# Minibinder mutants against a Streptomyces carrier domain-containing protein

Target sequence, possibly a single domain of the protein: MTKDEAVAAVRDYLQNVVLGSAEEEIAPDAPLLEWGILTSLTTVQLIGHIQTEYGIAIPHDRVVGSNFATIDNIANLLAELSGTPAQV

Starting minibinder, 92 residues: SIPTVPEALGAIKVLLSILNHYEKNGPDRFFYNYLRNNFKSSLKAFARSKFSKKSDQKRFLSDLLDAVKGDPDISKDDIEFVKSTIDKLLAE

The predicted pose of the binder on its target:
């Protein structure tokens, strides 16, 4: 999964599933925690979606604020993890 | 109604797994505290997204607590954390 593919995948999930039909595109640097887009339950739901749809398992020790602060941060993590095939 | 409780229970179990991992192994105090401290408001928002009436929201929360208490994979300490959160929501 490339960085650009990861950005699109995360943005589409957050806009369509977490926010519903958001009229405006979430910027890749939008602060997801401060804006309440990622919360306790929606963070967990995103993690599960990524594993189910793309086969990328996010290790628990990577579930940290620096990796989840923005779409760009999440996408960088996913591109890194997908450079090695999912460790099923 | 029925799908709503299992959906919430599944998400709660994953959240508890993450929180317990960080408590024992992990250092990101800010994000860990955010996830833990945001749980009450996140659960309130989830209930409001599923049920428009407050009475239905409270019935859902009570049913969810029963499901948590009955789940063999959830520790006593984790049950107390969820219970304290739901009790606060029910008192509002």
């Amino acid at each position: 999964m490339t960085k650009d593919e990861a950005v699109a995948a995360v943005r589409d999930y957050l806009q369509n599933v977490v926010l519903g039909s958001a009229e405006e595109e979430i910027a890749p640097d939008a602060p997801l925690l401060e804006w309440g887009i990622l919360t306790s339950l929606t963070t967990v739901q995103l993690i599960g979606h990524i594993q189910t749809e793309y086969g990328i398992a996010i290790p628990h020790d990577r579930v940290v604020g620096s990796n989840f602060a923005t779409i760009d941060n999440i996408a960088n993590l996913l591109a890194e993890l997908s450079g090695t095939p999912a460790q099923v | 109604s029925i799908p709503t409780v299992p959906e919430a229970l599944g998400a709660i179990k994953v959240l508890l797994s993450i929180l317990n991992h960080y408590e024992k192994n992990g250092p990101d105090r800010f994000f860990y505290n955010y996830l833990r401290n945001n749980f009450k408001s996140s659960l309130k928002a989830f209930a409001r997204s599923k049920f428009s009436k407050k009475s239905d929201q409270k019935r859902f929360l009570s049913d969810l607590l029963d499901a948590v208490k009955g789940d063999p994979d959830i520790s006593k300490d984790d049950i107390e954390f969820v219970k304290s959160t739901i009790d606060k929501l029910l008192a509002e």

The target's site included Leu33, the stretch from Leu38 to Gln45, and a patch from His60 to Gly65. The binder faced it with helices 1 and 2 and their connecting loop. All structures and outcomes were computed rather than measured, by modelling each complex and scoring its interface. Each mutant was made from, and compared with, the incumbent, the best binder so far.

## Proline in place of Leu15, alanine in place of Leu35

Leu15 in helix 1 rested against target Ser40 and Val44, and the backbone of Leu35 in helix 2 hydrogen-bonded to that serine. The mutant ranked far lower and was dropped. It had no reliably predicted binding mode. Proline may have disrupted the helix, but neither mutation was tested alone.

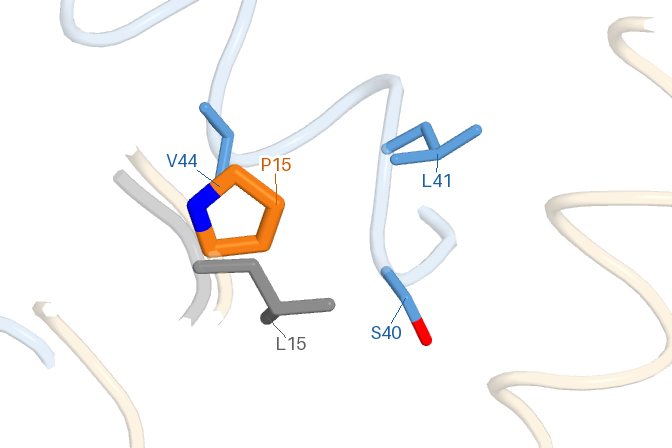
Proline (orange) in place of Leu15 (gray), overlaid on the incumbent's pose, with target Ser40, Leu41 and Val44 (blue). The close-ups each come from a single predicted structure, whose polar contacts are dashed; a bond that most other predictions lack is treated as absent in the text.

## Aspartate in place of Glu7, isoleucine in place of Val14

In helix 1, Glu7 grazed target Gln45 and Val14 lay against target Val44. Computed binding hardly moved, and the incumbent stayed. Asp7 made no lasting contact, while Ile14 kept valine's partner, suggesting that its extra carbon added little.

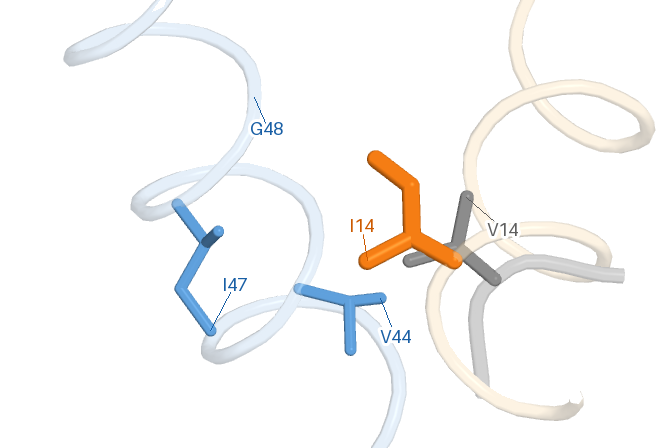
Isoleucine in place of Val14, with target Val44, Ile47 and Gly48.

## Isoleucine in place of Leu35

Leu35 engaged target Ser40 through its backbone. Its isomer was inferior by the score and was set aside. The complex could not be modelled with confidence. Isoleucine branches next to the backbone, which may have unsettled this part of helix 2.

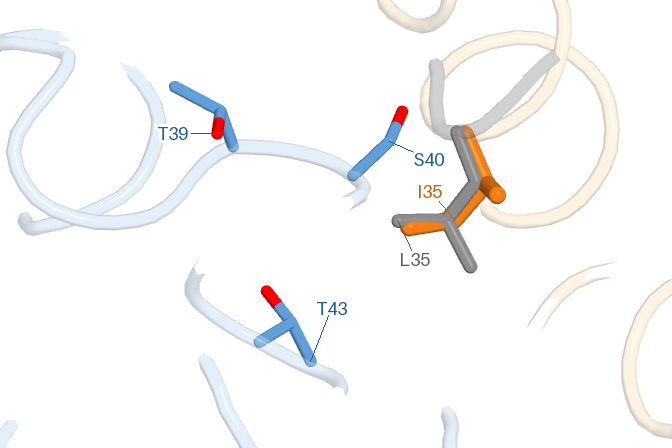
Isoleucine in place of Leu35, with target Thr39, Ser40 and Thr43.

## Serine in place of Phe31

Phe31 in helix 2 nestled among target Leu33, Val63, Val64 and Gly65. Serine was expected to reduce affinity greatly and was rejected. The binder's placement became uncertain, probably because a small polar group could not cover this hydrophobic patch.

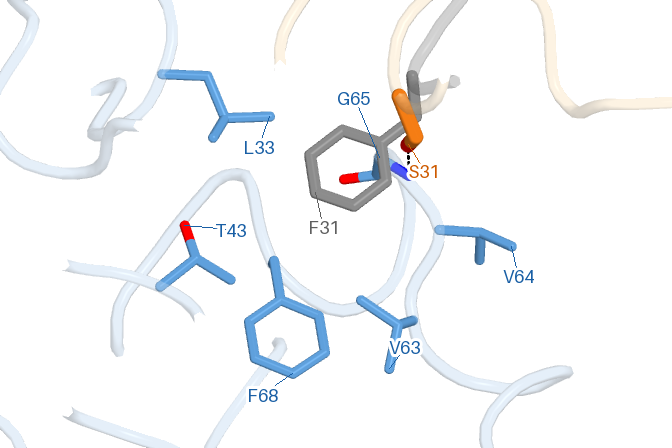
Serine in place of Phe31, with target Leu33, Val63, Val64 and Gly65.

## Phenylalanine in place of Asp28

From the loop, Asp28 touched target Val64 and hydrogen-bonded to the backbone of target Gly65. Computed binding went down sharply, leaving the incumbent unchanged. No dependable arrangement emerged, perhaps because a phenyl ring cannot replace a carboxylate as a hydrogen-bond partner.

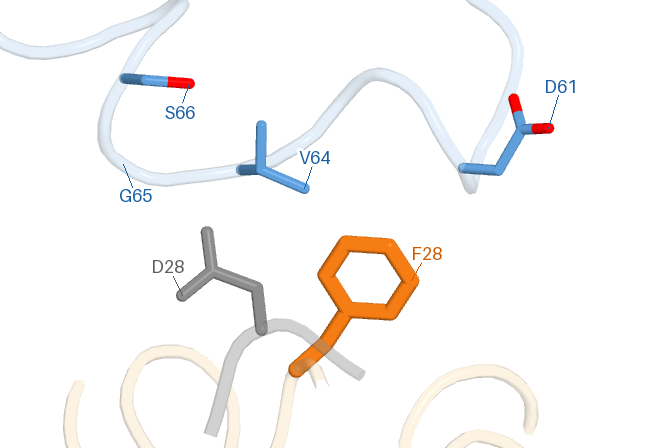
Phenylalanine in place of Asp28, with target Val64, Gly65 and Ser66.

## Tryptophan in place of Ala11

Ala11 in helix 1 only just reached target Leu41 and Val44. The mutant ranked about level and was not kept. Trp11 lay against target Val44 and Gln45, so the cost of fitting its bulky ring may have offset the added contact.

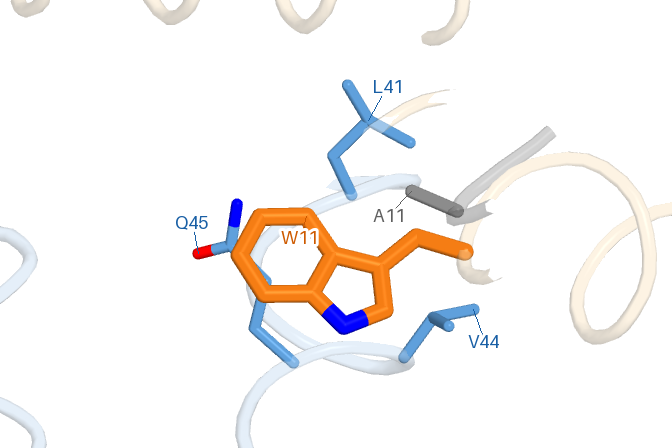
Tryptophan in place of Ala11, with target Leu41, Val44 and Gln45.

## Arginine in place of Leu35

Leu35 formed a main-chain hydrogen bond with target Ser40. By the score, arginine was far inferior, and leucine stayed. The prediction gave no trustworthy contacts. A long, charged side chain was plausibly hard to accommodate so near the target.

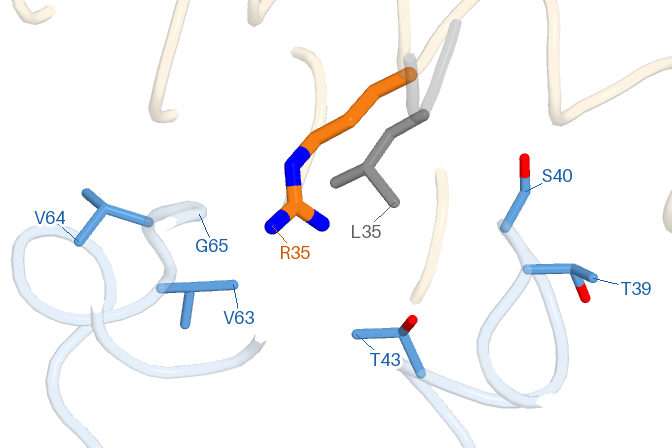
Arginine in place of Leu35, overlaid on the incumbent's pose, with target Ser40, Thr43 and Val63.

## Leucine in place of Ile18, glutamine in place of Phe39

Ile18 in helix 1 contacted target His60 and Val63, while the backbone of Phe39 in helix 2 bonded to target Ser40. The pair ranked much lower and was discarded. How it would dock was unclear. Altered shape at position 18, lost hydrophobic bulk at 39, or both could have been responsible.

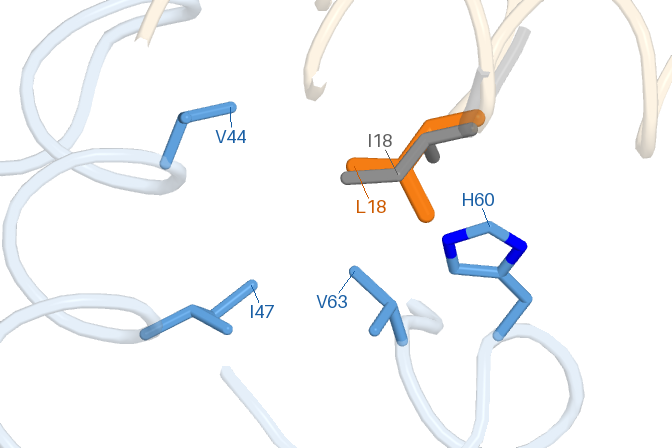
Leucine in place of Ile18, with target Val44, Ile47, His60 and Val63.

## Isoleucine in place of Pro27

Pro27 in the loop had no consistent contact with the target. Computed binding went up, and this mutant became the incumbent. Ile27 merely brushed target Val64. Elsewhere, binder Phe39 gained contact with target Leu41, and binder Tyr22 lost its packing against target Val63 and Val64. Removing the rigid proline may have let the helices settle differently.

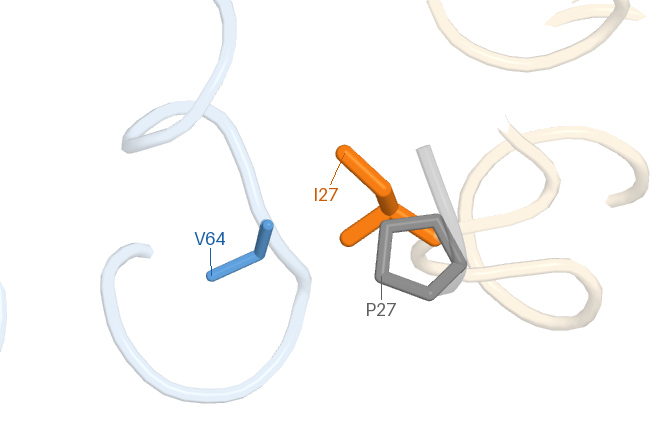
Isoleucine in place of Pro27, with target Val64.

## Tyrosine in place of both Leu15 and Leu35

Leu15 adjoined target Ser40 and Val44, and Leu35 made its backbone bond to the serine. A large reduction in affinity was predicted, so both leucines remained. No convincing complex formed in the model. The larger rings may have crowded the interface, though their effects could not be separated.

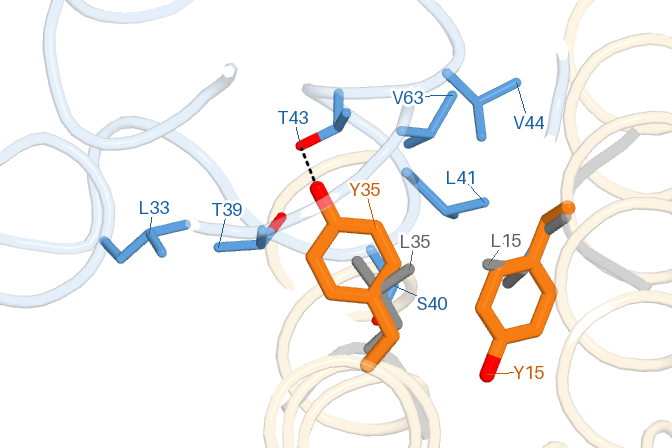
Tyrosines in place of Leu15 and Leu35, with target Ser40, Thr43 and Val44.

## Leucine in place of Tyr22

In the incumbent, Tyr22 of helix 1 hydrogen-bonded to the backbone of target Val63. The mutant was far superior by the score and took over as incumbent. Leu22 lacked that bond and only skimmed target Val63 and Val64, so the contacts did not explain the gain. Possibly tyrosine had been too bulky here.

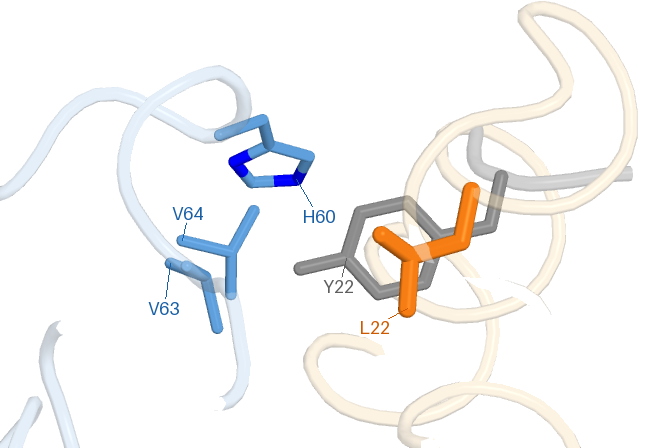
Leucine in place of Tyr22, with target His60, Val63 and Val64.

## Isoleucine in place of Phe46

Phe46 in helix 2 by then spanned target Leu41 and Gln45. The mutant ranked lower and was passed over. Ile46 reached only the leucine, and binder Phe39 and Ser42 lost packing against target Ser40. The broad ring probably helped seat this helix.

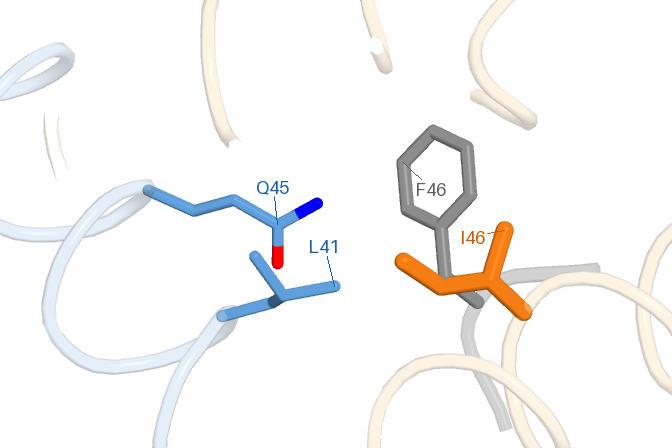
Isoleucine in place of Phe46, with target Leu41 and Gln45.

## Alanine in place of Pro3, isoleucine in place of Ala11

In helix 1, Pro3 had no stable partner on the target, while Ala11 lightly touched target Leu41 and Val44. Together the mutations were expected to enhance affinity, and both were carried forward. Ala3 stayed out of the interface, whereas Ile11 fitted against target Leu41, Val44 and Gln45. That largely hydrophobic contact offered a plausible reason, but neither mutation was isolated.

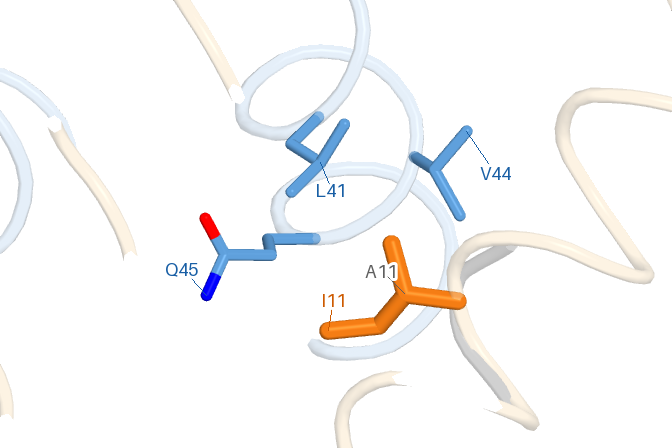
Isoleucine in place of Ala11, with target Leu41, Val44 and Gln45.

## Valine in place of Leu35

Leu35 still held its backbone bond to target Ser40. With valine, computed binding fell steeply, and the incumbent stood. Val35 kept the bond and pressed against the serine, but binder Tyr34 lost packing with target Leu38 and Thr39, and binder His21 lost a hydrogen bond to target Asp61. As with the other replacements here, leucine's particular shape seemed to matter, perhaps by positioning its neighbours.

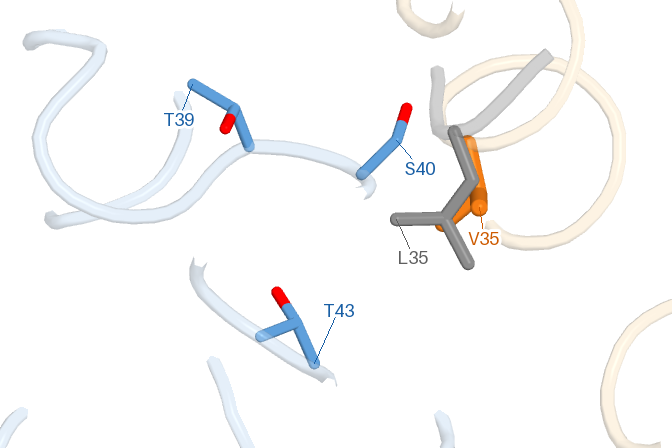
Valine in place of Leu35, with target Thr39, Ser40 and Thr43.

## Alanine in place of Leu22

Leu22 made glancing contact with target Val63 and Val64. Predicted affinity was essentially unchanged, and leucine was retained. Ala22 had no persistent contact, while binder Ile27 picked up target Asp61. This suggested that the earlier gain at position 22 came mainly from removing tyrosine.

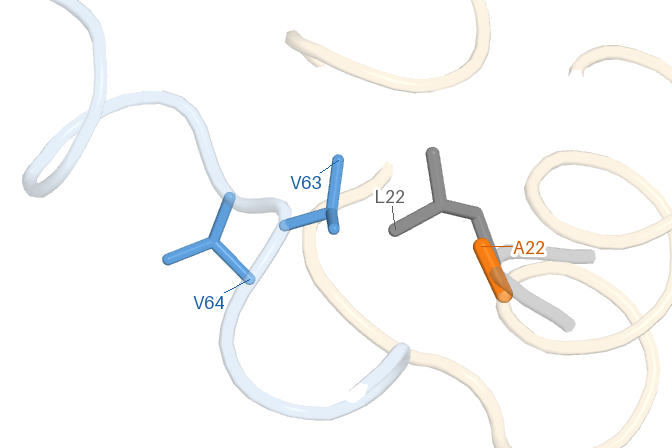
Alanine in place of Leu22, with target Val63 and Val64.

## Leucine in place of His21

His21 in helix 1 lay against target His60 and Asp61, hydrogen-bonding to the latter. The mutant was comparable by the score and was not adopted. Leu21 touched both residues without that bond. Binder Val14 and Leu22 gained packing with target His60 and Val64, respectively, while binder Asn38 lost its backbone bond to target Ser40. The added packing may have balanced the lost bonds.

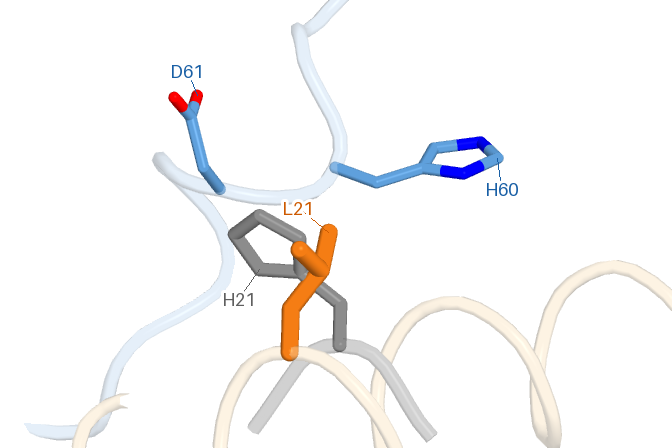
Leucine in place of His21, with target His60 and Asp61.

## The final design and what the target favored

The best design overall: SIATVPEALGIIKVLLSILNHLEKNGIDRFFYNYLRNNFKSSLKAFARSKFSKKSDQKRFLSDLLDAVKGDPDISKDDIEFVKSTIDKLLAE

It carried alanine in place of Pro3, isoleucine in place of both Ala11 and Pro27, and leucine in place of Tyr22. It ranked far higher than the start, with a confidently predicted interface.

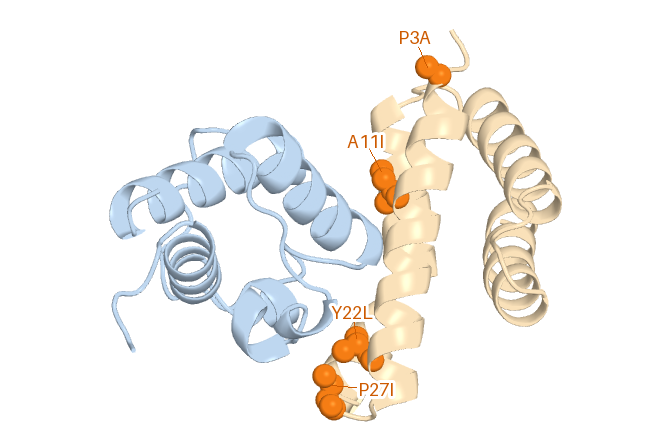
The final complex, with the target pale blue, the binder pale orange and side chains that differ from the start as orange spheres.

The predictions favored a largely hydrophobic binder face. Ile11, Val14 and Leu15 covered target Val44, Phe39 and Phe46 covered target Leu41, and Ile18 and Phe31 met the patch around target Val63. Hydrogen bonds complemented this packing: binder Ser17 reached target His60, binder Asp28, Tyr34 and Ser42 engaged the target's backbone, and the binder's backbone at 35, 38 and 39 held target Ser40.

Single mutations pointed to aspartate at binder position 28, aromatic rings at 31 and 46, leucine specifically at 35, isoleucine over proline at 27, and leucine or alanine over tyrosine at 22. Position 14 tolerated isoleucine, and 21 tolerated leucine. The predictions argued against a small polar residue at 31, a phenyl ring at 28, isoleucine at 46 and every replacement tried at 35. Mutations at 15, 18 and 39 also looked risky, although they were tested only in pairs.